The starting design was an 82-residue helical minibinder directed at a high-potential iron-sulfur protein from Betaproteobacteria. All structures and binding effects described here were computed, and none was observed in an experiment.

Target sequence: MHQAPRRHFICQLLAVGGMGAASLAGAQSSAPKVDEDSDQASALGYRHDSSKVDTKKYPQHQPVQHCANCSFFQGKKDDAWAGCAMFGRKQIAAPGWCLAWAKLPG

Starting design: SSEEIDRAFRRFIRLALKFKKKRKGARRAKKLFKKAKKSPKLMTILMLKMVNMFTILQKLDLEKAREMKEIAFEFFSLVLNQ

A model of the two together, with the target as the first chain:
Amino acid sequence: MHQAPRRHFICQLLAVGGMGAASLAGAQSSAPKVDEDSDQASALGYRHDSSKVDTKKYPQHQPVQHCANCSFFQGKKDDAWAGCAMFGRKQIAAPGWCLAWAKLPG
Amino acid sequence: SSEEIDRAFRRFIRLALKFKKKRKGARRAKKLFKKAKKSPKLMTILMLKMVNMFTILQKLDLEKAREMKEIAFEFFSLVLNQ
Repeated sequence: MHQAPRRHFICQLLAVGGMGAASLAGAQSSAPKVDEDSDQASALGYRHDSSKVDTKKYPQHQPVQHCANCSFFQGKKDDAWAGCAMFGRKQIAAPGWCLAWAKLPG
Repeated sequence: SSEEIDRAFRRFIRLALKFKKKRKGARRAKKLFKKAKKSPKLMTILMLKMVNMFTILQKLDLEKAREMKEIAFEFFSLVLNQ
């Protein structure tokens, strides 16, 4: 643990490596969550909760469709939040939905 | 960068063209890509079409579908982080 401070300079001073870690300052937490009001979420009709999707605007939506059963879901079945390629480095909610929903390969 | 985006898209199309059933979609996707570079709405539509091509490939060749998914993910990441 004496190494923590190498850090007293290094955690702040090693900008190259530290910047990568520092850019994820809440590093013990997951990547940031998708903002439902963001341009990408709005364009894809994304909601954190599939039941809140506007089915008049998105008639292709079906209740069985969730991020957790989508091909682009990057988490385990039981993860509440996980990555999704349609939203870059941000997390989507497992019970969520968007227009890019794609059936699992099997 | 714009060059990386172009390269990732070309790799996606090259893989898609190997599956004859999708040649028409690939041609339309190329035309859409040129427009989508200047339109986030059209870029989202393009990304959705790439997802659809992936789902079709899954039924034909699982290994190539895995490759296509990787290329699509790279493309999406590049586009969303510019």

The binder laid its third and fourth helices across a target surface made mostly of loops. On helix 3, T44 and L48 met the helical patch around target L44, M47 rested on target M86, V51 and F54 gathered around target F72, and Q58 reached target P105. On helix 4, K69 hydrogen-bonded to the backbone of target S71, while F73, F76 and L80 covered a strip running from target F72 across A85 and M86 to F87.

## Mutant 1: T55V + F76M

Binder T55, on helix 3, only grazed target A102, while F76, on helix 4, lay against target A85 and M86. Predicted binding was far weaker, and the starting design remained the incumbent. The mutant could not be placed reliably on the target. Losing the aromatic ring from a nonpolar patch is a plausible cause, though the two substitutions were not separated.

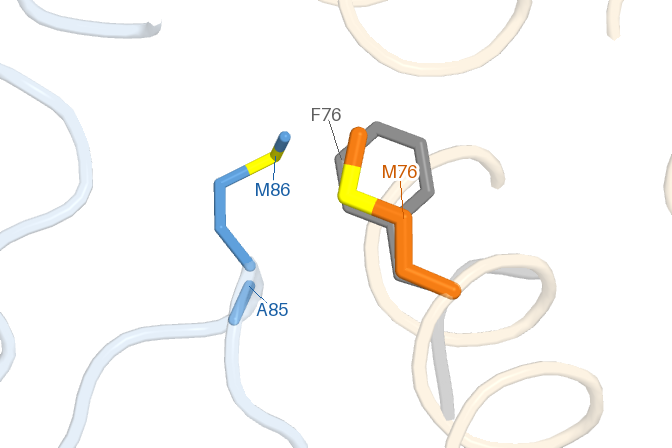
F76M laid onto the earlier pose near target A85 and M86, with the old side chain gray, the new one orange and target residues blue. Only one of the repeated predictions is pictured each time, with dashes for its possible hydrogen bonds; some don't hold up in repeat predictions, and the text doesn't count them.

## Mutant 2: M47I + K69Y

Binder M47 rested on target M86, and K69 hydrogen-bonded to the backbone of target S71. By the model, this mutant was much less likely to bind. No dependable complex emerged. A branched isoleucine may fit poorly where a flexible methionine had been, or a rigid tyrosine may crowd the target loop.

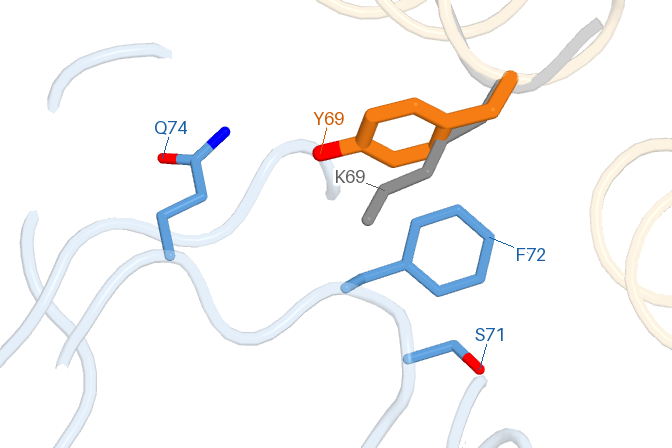
K69Y superimposed on the earlier pose, beside target S71, F72 and Q74.

## Mutant 3: G25K + F54Y

Binder G25, on helix 2, had no lasting contact with the target, while F54 packed against target S71 and F72. Predicted affinity rose sharply, and the mutant became the incumbent.

Y54 kept the ring's contacts, added a hydrogen bond to target S71 and reached target A102. Binder R66 also settled against target P105. The added hydroxyl is the likeliest explanation, since it suits a site where a serine adjoins an aromatic ring. K25 still made no steady contact, but replacing glycine could have stabilized its helix.

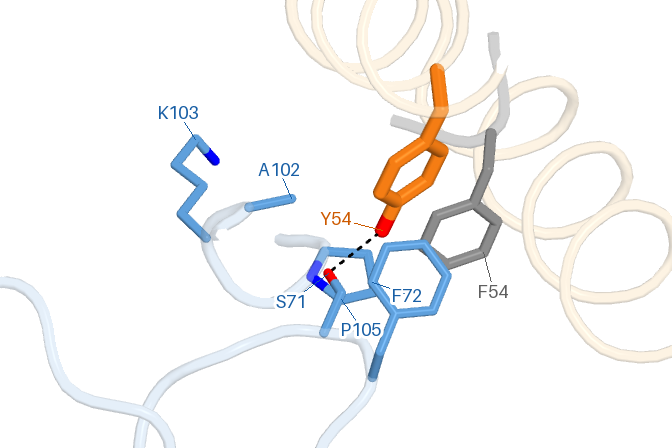
F54Y among target S71, F72, A102, K103 and P105.

## Mutant 4: R66N + N81Q

Toward opposite ends of helix 4, R66 leaned on target P105, and N81 met target R89 through packing and a backbone hydrogen bond. The mutant scored below the incumbent. N66 and Q81 only brushed their respective partners, which suggests that both edges of the interface had loosened.

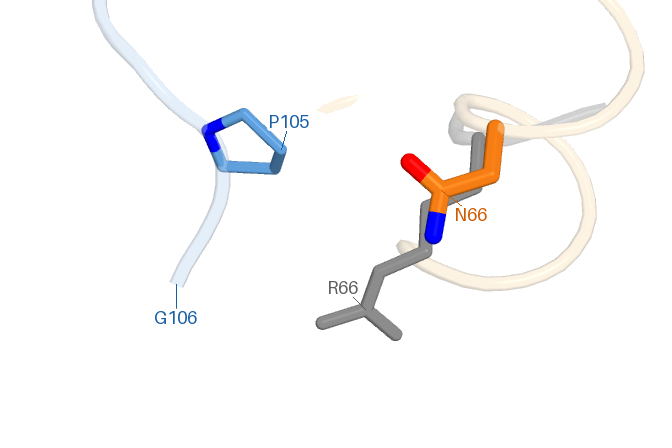
R66N next to target P105 and G106.

## Mutant 5: F76V

In the incumbent, the ring of F76 spanned target F72, A85 and M86. Predicted binding was greatly reduced, and the model found no convincing placement. Valine is probably too short to bridge these nonpolar residues. This single substitution also made F76 the stronger suspect in mutant 1.

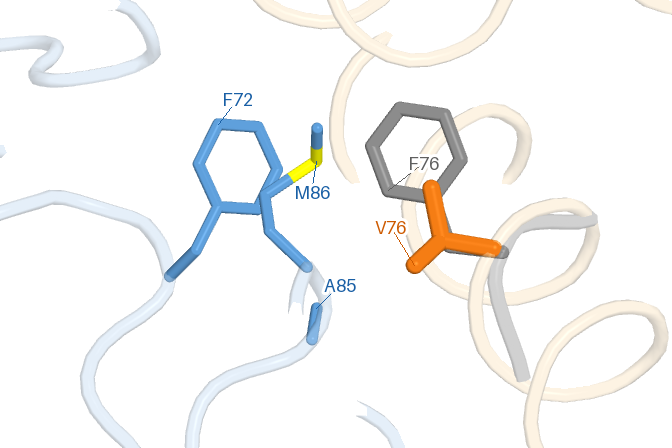
F76V overlaid on the earlier pose, with target F72, A85 and M86.

## Mutant 6: F73E

Binder F73, on helix 4, lay against target Q74 and A85. Predicted binding improved, and the substitution was carried forward. E73 packed against target F72 and A85, binder N81 gained a hydrogen bond to the backbone of target R89, and binder R66 left target P105. The glutamate formed no salt bridge, so the benefit may have come from a slimmer side chain letting the helix settle differently.

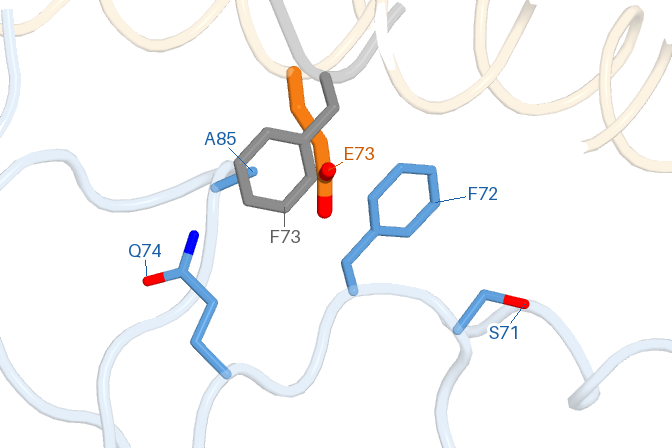
F73E with target S71, F72, Q74 and A85.

## Mutant 7: T44K

Binder T44, on helix 3, hydrogen-bonded to target Q40 and touched target L44. With lysine there, predicted affinity fell. K44 only skimmed target Q40 and retained neither interaction. A long, charged side chain seems a poor match for this partly nonpolar helical patch.

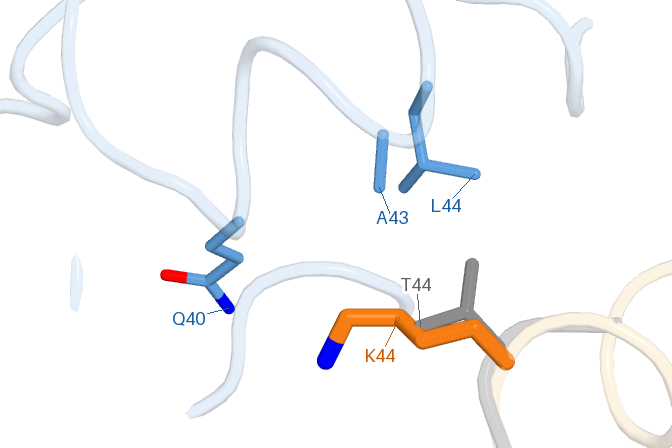
T44K facing target Q40, A43 and L44.

## Mutant 8: T44N + Y54K

Binder T44 engaged target Q40 and L44, while Y54 hydrogen-bonded to target S71 and packed against S71, F72 and A102. The mutant scored far below the incumbent.

N44 made only glancing contact with target A43. K54 still bonded to target S71 and touched F72, but its other packing was gone. Binder V51 also lost target A100, and binder L80 lost target F87. A hydrogen bond at position 54 may be insufficient without the ring, although the loss at position 44 could share the blame.

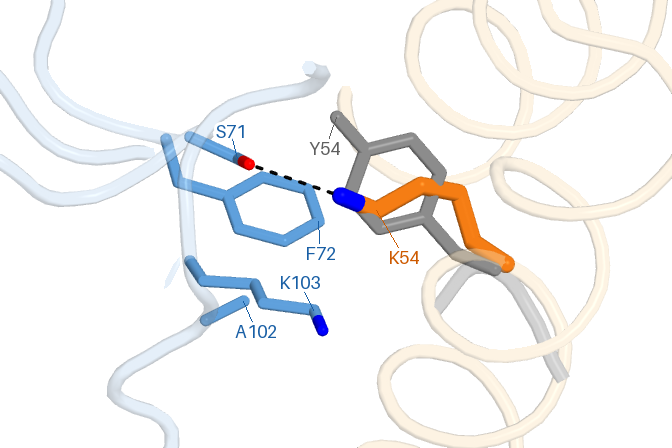
Y54K near target S71, F72, A102 and K103, with the old binder laid onto the new pose.

## Mutant 9: Y54R + L80I

Binder Y54 sat among target S71, F72 and A102, and L80, near the end of helix 4, covered target M86, F87 and G88. Predicted binding was much weaker, with no trustworthy pose to inspect. As in mutant 8, a flexible cation had replaced the tyrosine ring, which may be the common cause, but a poor fit of isoleucine could not be excluded.

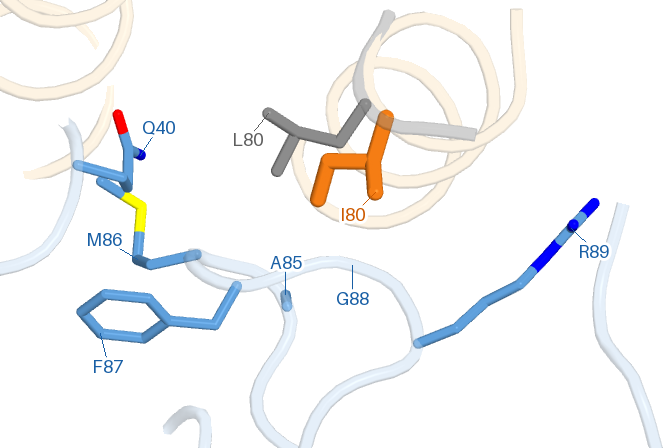
L80I placed on the earlier pose, near target Q40 and the loop from A85 to R89.

## Mutant 10: T44I + E73I + L80N

Binder T44 bonded to target Q40 and touched target L44, E73 rested on target F72 and A85, and L80 covered target M86 through G88. Predicted binding was stronger, and all three substitutions passed into the incumbent.

I44 gave up the hydrogen bond but packed across target Q40, A43 and L44. N80 now bonded to target Q40 and to the backbone of target A85 and M86. I73 touched target F72, and binder N81 gained contact with target G88. Positions 44 and 80 appeared to exchange roles, with a nonpolar group on the target's helix and an amide against its exposed loop backbone. No single substitution could be credited.

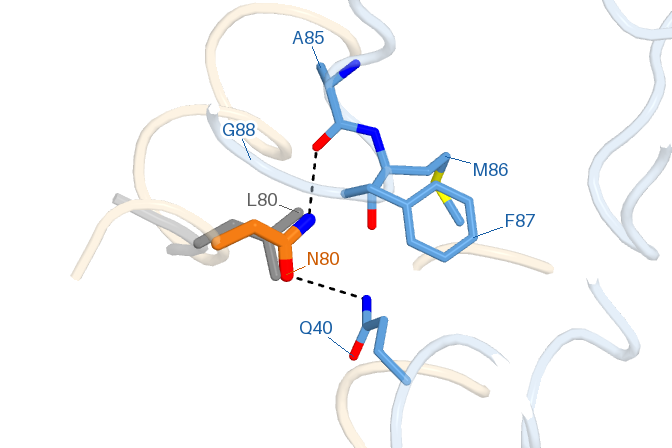
L80N beside target Q40, A85, M86, F87 and G88.

## Mutant 11: T55I

By this point, binder T55 packed against target A102. Isoleucine left predicted binding essentially unchanged and was not kept. I55 made the same contact, and binder Q58 picked up target P105. The threonine hydroxyl therefore seemed dispensable, and the extra nonpolar bulk brought no evident benefit.

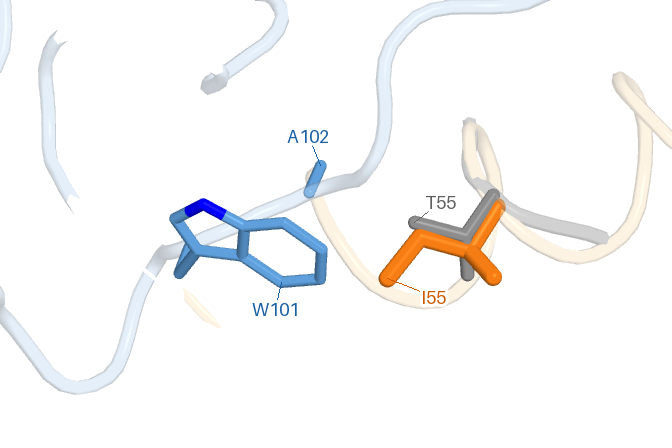
T55I alongside target W101 and A102.

## Mutant 12: I44E + M47Q + F76Y

Binder I44 covered the target's helical patch, M47 lay on target M86, and F76 bridged target F72, A85 and M86. Predicted affinity fell steeply, and the binder had no well-defined position. Each substitution put a polar group into a largely nonpolar contact, where shedding water was probably costly. Their individual effects remained unknown.

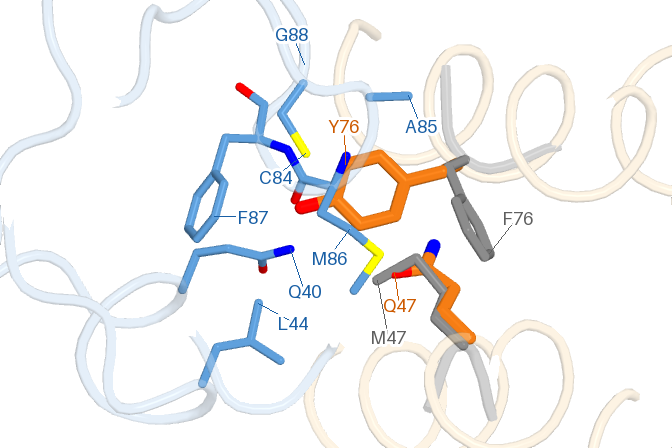
F76Y and M47Q laid over the earlier pose, with target Q40, L44 and C84 through G88.

## Mutant 13: I73V

Binder I73 packed only against target F72. The valine mutant scored about level with the incumbent, which kept its isoleucine. V73 preserved the contact, suggesting that a small aliphatic side chain was enough here.

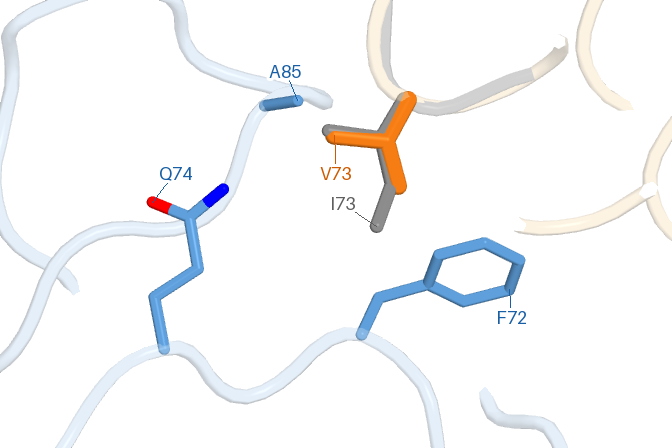
I73V near target F72, Q74 and A85.

## Mutant 14: K69L

Binder K69 hydrogen-bonded to the backbone of target S71 and lay along target S71 and F72. Predicted binding was about the same, and lysine was retained.

L69 lost the bond but kept the packing and reached target P105. Binder Q58, L62 and R66 gained contacts with target K103, G106 and P105, respectively, while binder Y54 slipped off target F72. Either the new packing offset the losses, or lysine's hydrocarbon stem had mattered more than its charged tip.

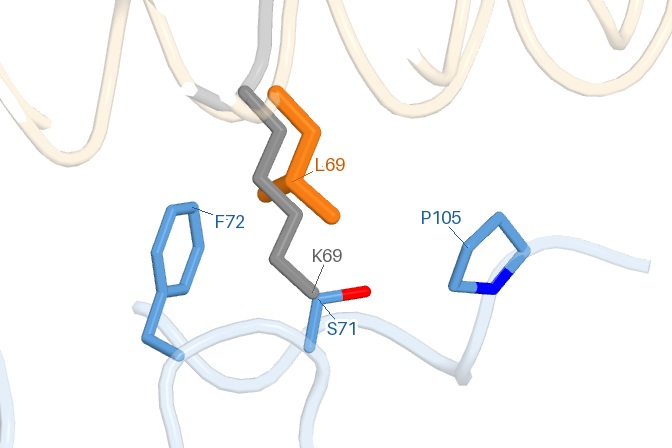
K69L with target S71, F72 and P105.

## Mutant 15: I44H + F76L + S77I

Binder I44 packed across target Q40, A43 and L44, F76 spanned target F72, A85 and M86, and S77 just brushed target A85. The model rated this mutant far less likely to bind and gave no reliable complex. Removing the F76 ring is a likely contributor, given mutant 5, though a polar histidine at 44 or added bulk at 77 could also have hurt.

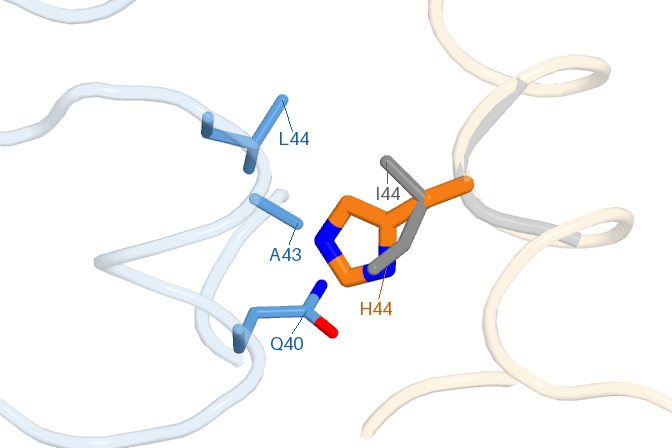
I44H superimposed on the earlier pose, opposite target Q40, A43 and L44.

## Mutant 16: I73P + S77T

A turn apart on helix 4, I73 touched target F72 and S77 grazed target A85. Predicted binding was sharply reduced, and the pose was too uncertain to interpret. Since position 73 had accepted quite different side chains, proline probably acted by disrupting the helix backbone. The threonine was not tested alone.

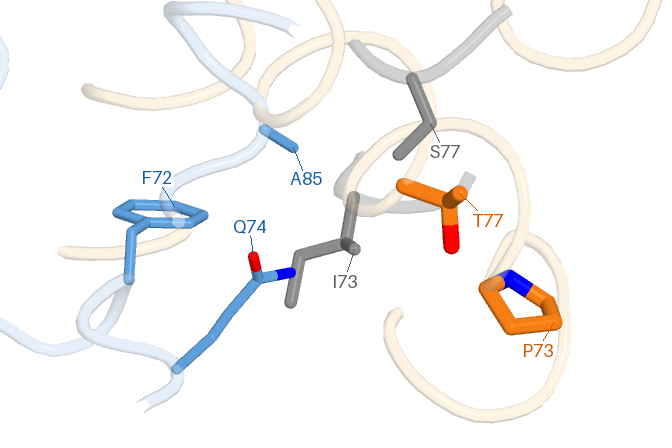
I73P and S77T overlaid on the earlier pose, by target F72, Q74 and A85.

## Mutant 17: L62P + I73E + N80L

Binder L62 scarcely reached target P105, I73 lay on target F72, and N80 bonded to target Q40 and the backbone of target A85 and M86. Predicted binding was weaker.

P62 had no steady contact, E73 still touched target F72, and L80 returned to covering target M86, F87 and G88. Losing the asparagine's hydrogen bonds is a reasonable explanation, consistent with mutant 10, but the proline and glutamate may have contributed.

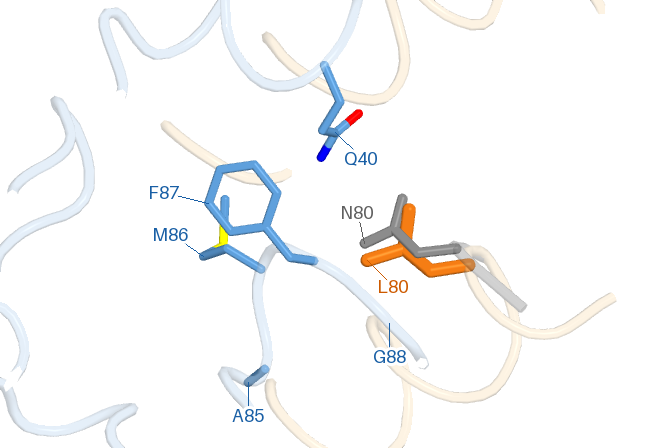
N80L beside target Q40 and A85 through G88.

## Mutant 18: L62Y + K69A

Binder L62 lay at the fringe near target P105, while K69 bonded to the backbone of target S71 and packed against target S71 and F72. The mutant scored far below the incumbent and could not be positioned with confidence. Alanine may be too short for the packing that lysine and leucine both supplied, although the bulky tyrosine could also have interfered.

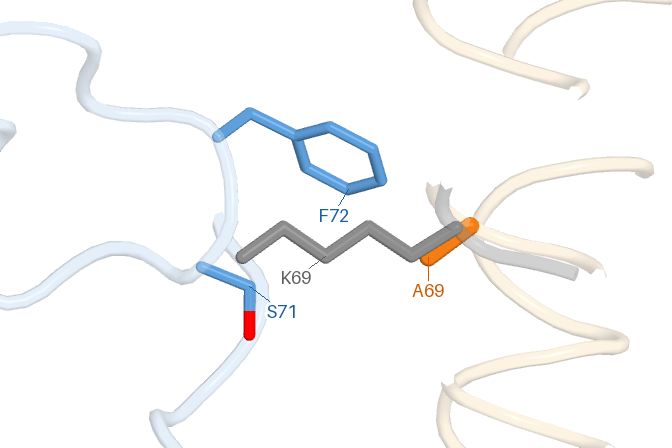
K69A placed on the earlier pose, next to target S71 and F72.

## The final design

The best design overall was mutant 10, which differed from the start by G25K + T44I + F54Y + F73I + L80N. Its predicted binding was far stronger than the starting design's, and its interface was modelled with confidence.

Final sequence: SSEEIDRAFRRFIRLALKFKKKRKKARRAKKLFKKAKKSPKLMIILMLKMVNMYTILQKLDLEKAREMKEIAIEFFSLVNNQ

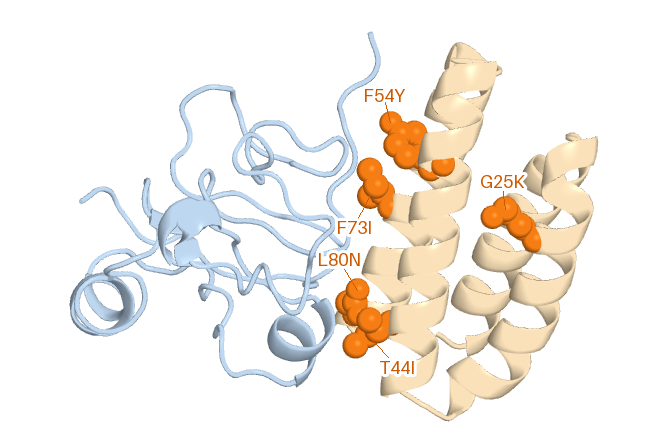
The whole final complex, with the target pale blue, the binder pale orange and the side chains that differ from the start as orange spheres.

## What the target wants from a binder

The predictions favored a nonpolar core over target F72, A85 and M86, supplied by binder M47, V51 and F76, with L48 covering target L44, L99 and A100. Phenylalanine at 76 had the clearest support: every mutant that replaced it scored far lower, though only valine was tested alone. At binder position 54, the preference was for tyrosine, combining ring packing with a hydrogen bond to target S71.

Around target Q40, the favored combination was isoleucine at binder position 44 and asparagine at 80, whose amide could also bond to the loop backbone. Binder N81 held the neighboring edge at target R89. Binder position 69 accepted lysine or leucine, 55 threonine or isoleucine, and 73 isoleucine or valine, with glutamate also scoring above the original phenylalanine there.

The predictions argued against shrinking binder F76 or placing lysine at 44. With less certainty, because the substitutions came in groups, they also disfavored lysine or arginine at 54, alanine or tyrosine at 69, replacing M47, adding polar groups to the core, and putting proline in helix 4.